The target is a SnoaL-like domain-containing protein: MTDATTPFDATDLPDVVKRYLRAHNEHDVPAASATLTPDATVTDDGRTYEGIPAIERWLDRATSEYTYTTTLIGAEHDGPDRYTVTQHLEGDFPGGTVDLRYRFALDQGLISHLTIAP

The starting binder was a nanobody, numbered here sequentially along its chain: QVQLQESGGGLVQPGGSLRLSCAASGYTSSNSSTNWVRQAPGEGREWVSGIYNSGGTTYYADSVKGRFTIARDNVKNTLYLLMDSLKSDDTAVYYCARLRISGAYLRINSYWGQGTQVTVSS

Here is the predicted structure of the unmutated complex.
């Protein structure tokens, strides 16, 4: 299962998810937080950040020790208002590549929950 | 905060076997991976093998595939590299390295042990 994704054209992702991914990749914290519900949660690295102030602090953390590129390589529709996007990182870190899965849950057109894991 | 200590290196003849260990202490997370990286004299570092803490998926460099096996003991918080069919060009200092991978702007940071010497010589 880990190497298989259901093909899904990324242009068919909800606009709010596309806005989050763009803002995230451009390090635009206000734009990223604007895609979230007021009580949104993010679970990353086994830790949950609740609400906009905590999520904005999470987005403002220190930069990487490594140089890498990011490519969207997969998108899945997991059910009503649930989407998984797979981002492929390739760079000069040990192993050279990693895939991260971003699982979005939407509530009334905004992101209510985001879970990130390999 | 994460501390890594390698052990198990030594002198071995071509065709021989060794098991390296990496004992970890401190914080571990579901997004992190633990890797073996080696460095031969006068050369750059070469990634050998890795395992994600979440899910346990294992990966190998082509140069060691089929000969080396990475394994993890979650109770002891220890990573192993089982090396079979060793060749002289496997001679290197072997490091255990942990990557902390965060989805906040895709940040990657690393923590390294001090290394253990493996020498393959007849």
């Amino acid at each position: 299962m880990t190497d298989a994704t259901t093909p899904f054209d990324a242009t068919d992702l909800p606009d709010v998810v596309k806005r989050y991914l763009r803002a995230h990749n451009e390090h635009d914290v206000p734009a990223a937080s604007a895609t979230l519900t007021p009580d949104a949660t993010v679970t990353d690295d086994g830790r949950t950040y609740e609400g906009i102030p905590a999520i904005e602090r999470w987005l403002d953390r220190a930069t990487s020790e490594y140089t890498y590129t990011t490519t969207l390589i997969g998108a899945e529709h997991d059910g009503p208002d649930r989407y998984t996007v797979t981002q492929h990182l390739e760079g000069d870190f040990p192993g050279g590549t990693v895939d991260l899965r971003y699982r979005f849950a939407l509530d009334q057109g905004l992101i209510s929950h985001l879970t990130i894991a390999p | 905060q994460v501390q890594l200590q390698e052990s198990g290196g030594g002198l071995v003849q071509p065709g021989g076997s060794l098991r390296l260990s990496c004992a970890a202490s401190g914080y571990t997370s579901s997004n992190s991976s633990t890797n073996w990286v080696r460095q031969a004299p006068g050369e750059g570092r070469e990634w050998v093998s890795g395992i994600y803490n979440s899910g346990g998926t294992t990966y190998y460099a082509d140069s060691v595939k089929g000969r080396f096996t990475i394994a993890r003991d979650n109770v002891k918080n220890t990573l192993y590299l089982l090396m079979d069919s060793l060749k002289s060009d496997d001679t290197a200092v072997y490091y255990c390295a942990r990557l902390r991978i965060s989805g906040a702007y895709l940040r990657i940071n690393s923590y390294w042990g001090q290394g253990t010497q493996v020498t393959v010589s007849s």

Every structure and binding outcome described below was computed rather than measured.

## Step 1: S29R, T57V, Y105V

In the starting binder, Ser29 in CDR1 hydrogen-bonded to target Asp45, and Thr57 in CDR2 had no steady contact. Tyr105 in CDR3 lay against target His24, His27, Val29 and Leu59, its backbone bonding to His24 and Tyr68. With S29R, T57V and Y105V in place, predicted binding fell. The variant could not be placed confidently on the target. Losing the broad aromatic ring was a plausible cause, though no substitution was isolated.

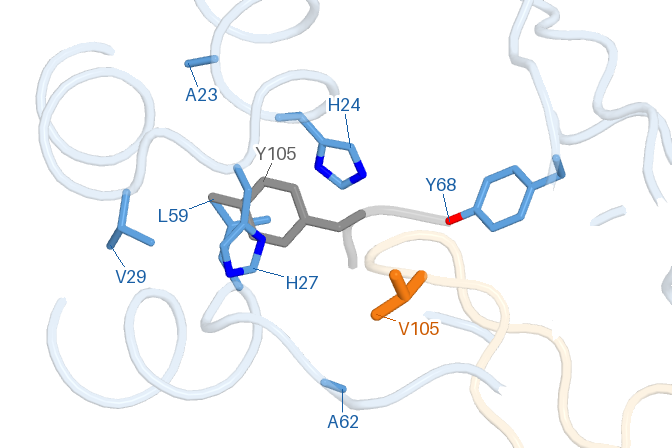
Y105V near target His24, His27, Val29 and Leu59, with the old side chain gray, the new one orange and target residues blue. Only one of the repeated predictions is pictured each time, with dashes for its possible hydrogen bonds; a bond that most other predictions lack is treated as absent in the text.

## Step 2: T34H, L99V, L106P

Binder Thr34 in CDR1 had no steady contact. In CDR3, Leu99 touched target Pro94, while Leu106 sat among target His24, Tyr68, Thr70, Leu89 and Tyr102. Variant T34H/L99V/L106P was predicted to be strongly affinity-enhancing and became the running best.

His34 made no steady contact either, and Val99 still touched target Pro94. Pro106 kept a backbone hydrogen bond to target Tyr68 and packed against Tyr68, Leu89 and Leu100, while the backbone of binder Ser30 gained a bond to target Asp45. Proline restricts backbone rotation and may have held the loop in a suitable shape, but the credit belonged to the set.

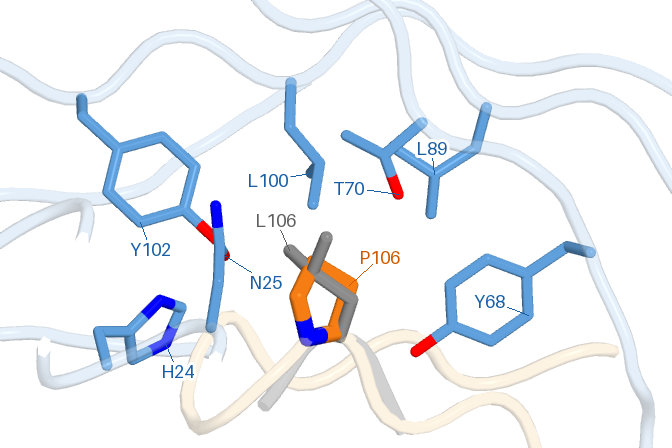
L106P among target His24, Tyr68, Leu89 and Leu100.

## Step 3: Y52R, I101Q, N109D

Binder Ile101 in CDR3 rested on target Val98 and Leu100. Tyr52 in CDR2 only grazed target Gly95 and Thr97, as Asn109 did target Thr63 through Tyr66. In predicted binding, Y52R, I101Q and N109D made the binder far inferior to the running best. No reliable complex emerged. Polar glutamine may have suited the hydrophobic patch poorly, though either new charge could also have mattered.

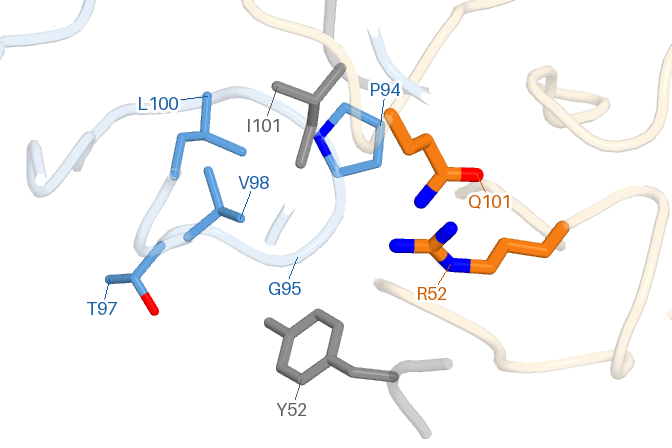
I101Q and Y52R near target Gly95, Thr97, Val98 and Leu100.

## Step 4: S29D, R107E, I108H

Binder Ser29 bonded to target Asp45, and Arg107 leaned on target Ala62 and Thr63. Ile108 packed against target Tyr66, Tyr68 and Phe93, its backbone bonding to Ser64 and Glu65. With S29D, R107E and I108H in place, computed binding fell sharply, and the binder's placement became uncertain. New acids near target Asp45 and Glu65 may have been repelled, and histidine may have been too polar for the aromatic cluster.

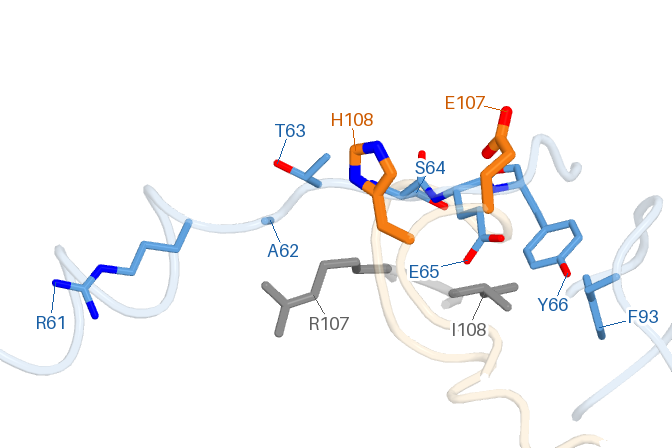
I108H and R107E, laid onto the earlier design's pose, near target Ala62, Thr63, Glu65, Tyr66 and Phe93.

## Step 5: N31V, A104M, R107W

Binder Asn31 in CDR1 hydrogen-bonded to target Asp44 and Asp45. Ala104 touched target Trp58, and Arg107 touched target Ala62 and Thr63. Variant N31V/A104M/R107W was modelled as strongly affinity-lowering. Without a trustworthy complex, the reasons remained conjecture: valine cannot form side-chain hydrogen bonds, and the bulkier CDR3 residues may not have fitted.

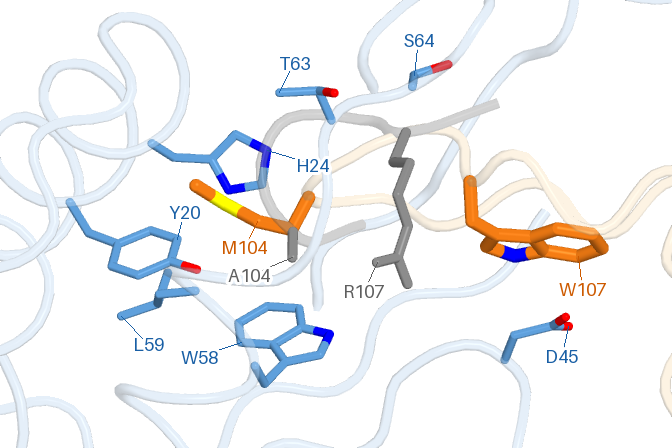
R107W and A104M near target Trp58, Leu59, Thr63 and Ser64.

## Step 6: P106I

Binder Pro106 lay against target Tyr68, Leu89 and Leu100. In terms of predicted binding, P106I alone left the binder far inferior to the running best. Isoleucine retained those partners and the backbone bond to target Tyr68, and even reached His24, so the contacts did not explain the loss. Proline's constraint on the backbone probably mattered more than additional hydrophobic surface.

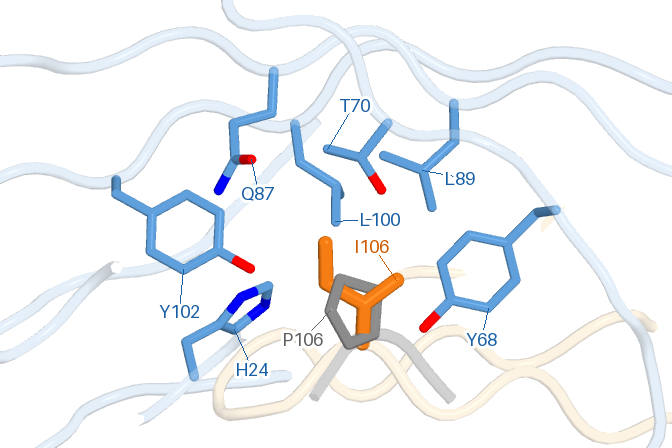
P106I among target His24, Tyr68, Leu89 and Leu100.

## Step 7: S54D, G56D, I101F

Binder Ser54 and Gly56 in CDR2 had no steady partners, whereas Ile101 touched target Val98 and Leu100. With S54D, G56D and I101F in place, predicted binding rose, and all three were carried forward.

Neither aspartate engaged the target. Phe101 packed against target Phe93 and Val98, and binder Asn31 gained a hydrogen bond to the backbone of target Ile116. Packing between aromatic rings was a plausible source of the gain, although I101F was not tested alone.

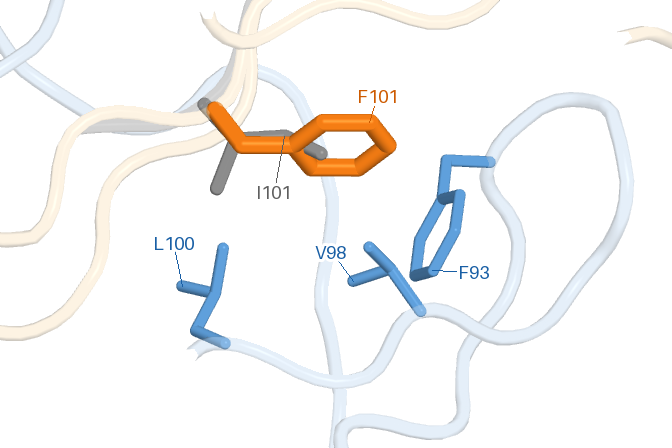
I101F beside target Phe93, Val98 and Leu100.

## Step 8: S33T

Binder Ser33 in CDR1 had no lasting contact with the target. Variant S33T was predicted to be affinity-enhancing and became the running best.

Thr33 merely brushed target Val98, but binder Tyr52 gained a hydrogen bond to the backbone of target Asp99 and packing against Pro118. Meanwhile, binder Ser29 released target Asp45, and binder Arg107 left target Thr63. The added methyl group probably acted indirectly, by adjusting how neighbouring loops sat.

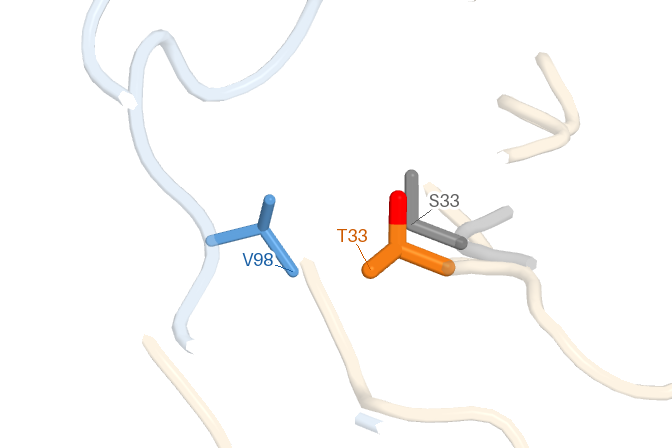
S33T beside target Val98.

## Step 9: A104L

Binder Ala104 nestled against target Trp58 and Leu59, its backbone bonding to His24. In modelled binding, A104L made the binder far inferior to the running best. Leucine kept the bond and touched target His24 and Leu59, but lost Trp58. Binder Tyr105 also lost its packing and hydrogen bond with target Leu59, suggesting that the larger side chain had displaced this part of the loop.

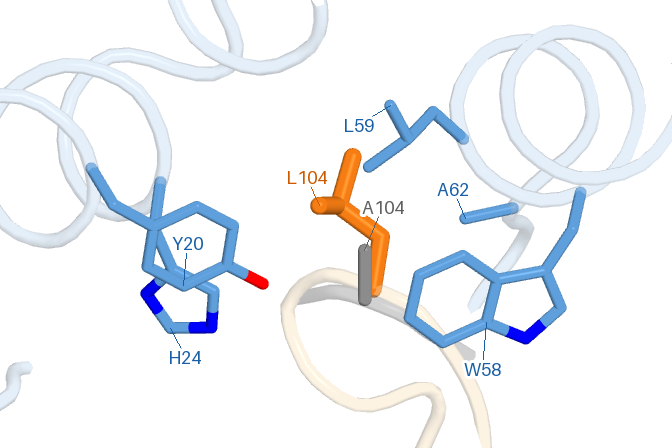
A104L near target His24, Trp58 and Leu59.

## Step 10: P106G

Binder Pro106 still packed against target Tyr68, Leu89 and Leu100. With P106G in place, expected binding fell steeply. Glycine kept the backbone bond to target Tyr68 but none of the packing, and hydrogen bonds gained elsewhere did not compensate. Together with P106I, this suggested that proline supplied both a compact hydrophobic surface and a restrained backbone.

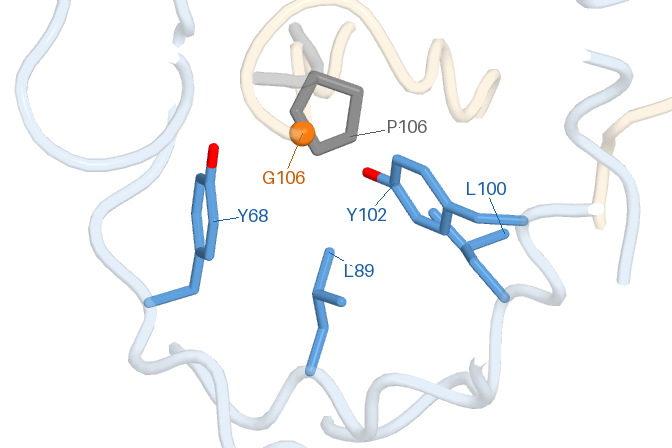
P106G near target Tyr68, Leu89, Leu100 and Tyr102.

## Step 11: S32D, R100A, F101Y

Binder Ser32 grazed target Pro118, Arg100 formed a salt bridge with target Asp45, and Phe101 touched target Phe93 and Val98. Variant S32D/R100A/F101Y was computed to be strongly affinity-lowering. Ala100 made no steady contact, Asp32 sat near target Asp45, and Tyr101 kept the ring's partners while adding target Leu100. Exchanging attraction for repulsion at target Asp45 was the likeliest explanation.

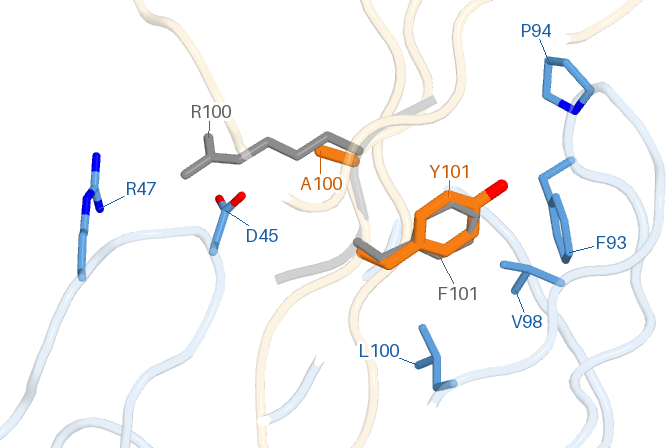
F101Y and R100A near target Asp45, Phe93, Val98 and Leu100.

## Step 12: S32L, F101Y, G103A

Binder Gly103 bonded through its backbone to target Asp44, while Ser32 skimmed target Pro118 and Phe101 lay on target Phe93 and Val98. For binding, S32L, F101Y and G103A were predicted to make the design far inferior to the running best.

Leu32 remained peripheral, Tyr101 added target Leu100, and Ala103 added target His24 and Ile116. However, binder Ser102 left target Asp45, and binder Tyr105 lost its bond to target Leu59. The contacts gave no clear cause; the new methyl or hydroxyl group may have strained the loop.

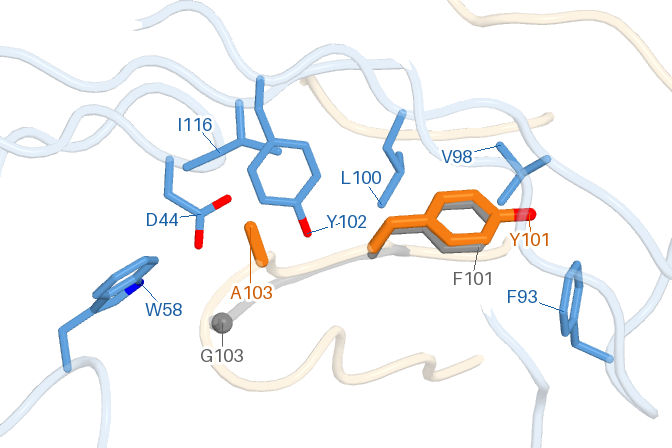
F101Y and G103A near target Asp44, Phe93, Val98 and Ile116.

## Step 13: N31K, A104Y, Y105L

Binder Asn31 bonded to target Asp44, Asp45 and Ile116. Ala104 touched target Trp58 and Leu59, and Tyr105 spread across target His24, His27, Leu59 and Arg61. With N31K, A104Y and Y105L in place, predicted binding dropped greatly. No dependable arrangement was found. Crowding at binder position 104 would agree with A104L, but losing the amide or the Tyr105 ring could also have contributed.

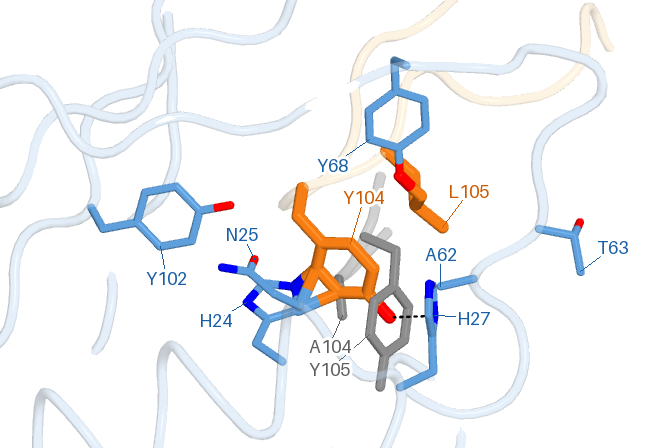
Y105L and A104Y near target His24, His27, Ala62 and Tyr68.

## Step 14: V99T, R100D, F101Y

Binder Val99 packed against target Phe93 and Pro94, Arg100 paired with target Asp45, and Phe101 touched target Phe93 and Val98. Variant V99T/R100D/F101Y was predicted to be affinity-lowering. Thr99 touched its partners only lightly, Asp100 had no steady contact, and Tyr101 again reached target Leu100. Looser packing and the missing salt bridge offered likely, though inseparable, reasons.

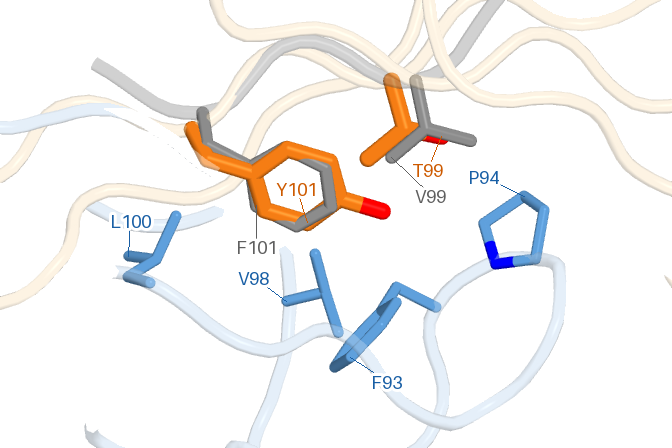
F101Y and V99T near target Phe93, Pro94, Val98 and Leu100.

## Step 15: N31D

Binder Asn31 hydrogen-bonded to target Asp44, Asp45 and Ile116, and touched Pro118. In computed binding, N31D made the binder far inferior to the running best. Aspartate lost those bonds and sat close to target Asp44 and Asp45, while binder Ser30 lost its backbone bond to the latter. Since the size hardly changed, the likely cause was replacing a hydrogen-bond donor with a negative charge beside an acidic patch.

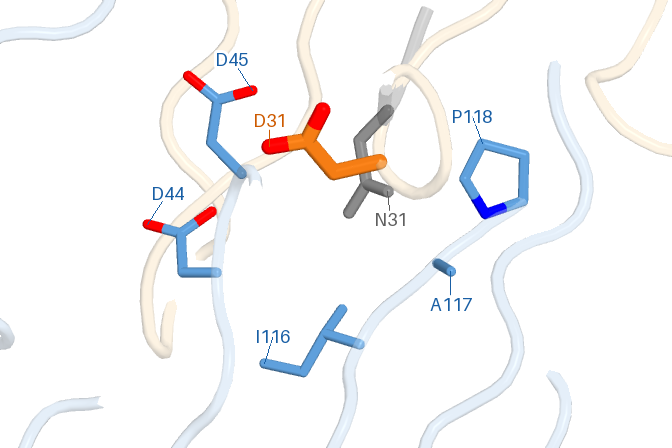
N31D near target Asp44, Asp45, Ile116 and Pro118.

## Step 16: S32H, R100E, I108T

Binder Ser32 brushed target Pro118, Arg100 paired with target Asp45, and Ile108 sat among target Tyr66, Tyr68 and Phe93. With S32H, R100E and I108T in place, modelled binding fell sharply. His32 had no steady partner, and Glu100 lay near target Asp45. Thr108 retained only target Tyr66, losing even the backbone bonds to Ser64 and Glu65. Charge repulsion and a loosened hydrophobic anchor may both have contributed.

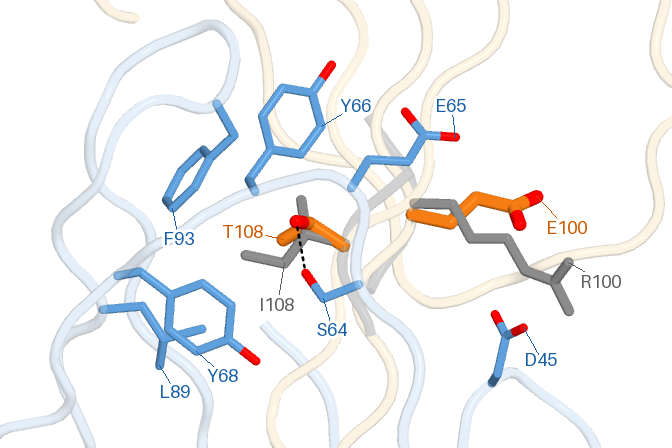
I108T and R100E near target Asp45, Glu65, Tyr66, Tyr68 and Phe93.

## Step 17: N31R, V99I, A104G

Binder Asn31 bonded to target Asp44, Asp45 and Ile116, Val99 touched target Phe93 and Pro94, and Ala104 touched target Trp58 and Leu59. Variant N31R/V99I/A104G was predicted to be strongly affinity-lowering. Its position on the target was unresolved. Arginine may have been too long despite its complementary charge, and glycine may have sacrificed packing and loop stiffness.

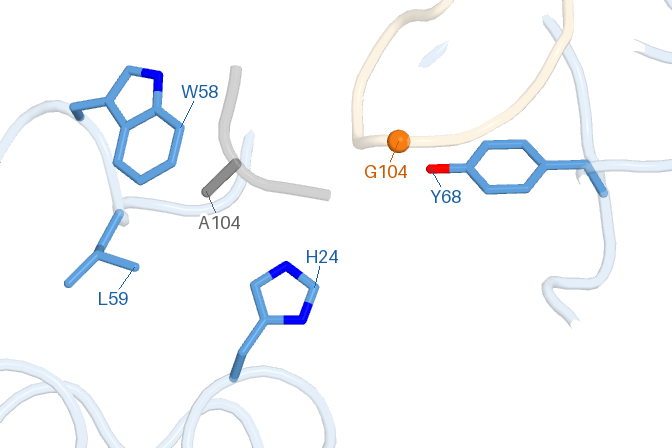
A104G, laid onto the earlier design's pose, near target His24, Trp58 and Leu59.

## What the predictions favor

The best design overall came from step 8, carried T34H, L99V, L106P, S54D, G56D, I101F and S33T, and was predicted to bind far better than the start.

Its sequence was: QVQLQESGGGLVQPGGSLRLSCAASGYTSSNSTHNWVRQAPGEGREWVSGIYNDGDTTYYADSVKGRFTIARDNVKNTLYLLMDSLKSDDTAVYYCARVRFSGAYPRINSYWGQGTQVTVSS

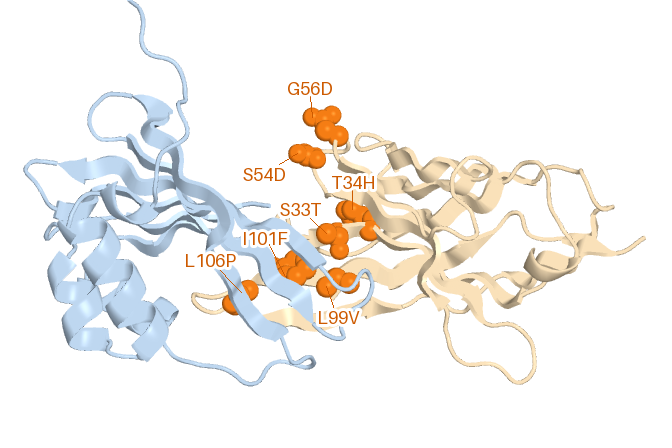
The whole final complex, with the target pale blue, the binder pale orange and side chains that differ from the start as orange spheres.

The predictions favor a closely fitted CDR3 on the target's hydrophobic surfaces. Single substitutions supported proline at binder position 106, against target Tyr68, Leu89 and Leu100, and a small alanine at 104, against target Trp58 and Leu59. Grouped substitutions pointed less firmly to hydrophobic Val99 and Ile108, aromatic Phe101 and Tyr105, and an unbranched turn at Gly103 in the binder.

Opposite target Asp44 and Asp45, the predictions favor a neutral hydrogen-bond donor, binder Asn31, and probably a positive charge, binder Arg100. Threonine is preferred to serine at binder position 33, apparently through its effect on neighbouring contacts.

The changes to avoid are negative charge beside that acidic patch, extra bulk at binder position 104, loss of Pro106 and, more tentatively, polar replacements for the hydrophobic anchors. Acids were tolerated at binder positions 54 and 56, which made no steady contact. Added contacts alone did not ensure better predicted binding, and preserving the fit of the whole loop appeared to matter more.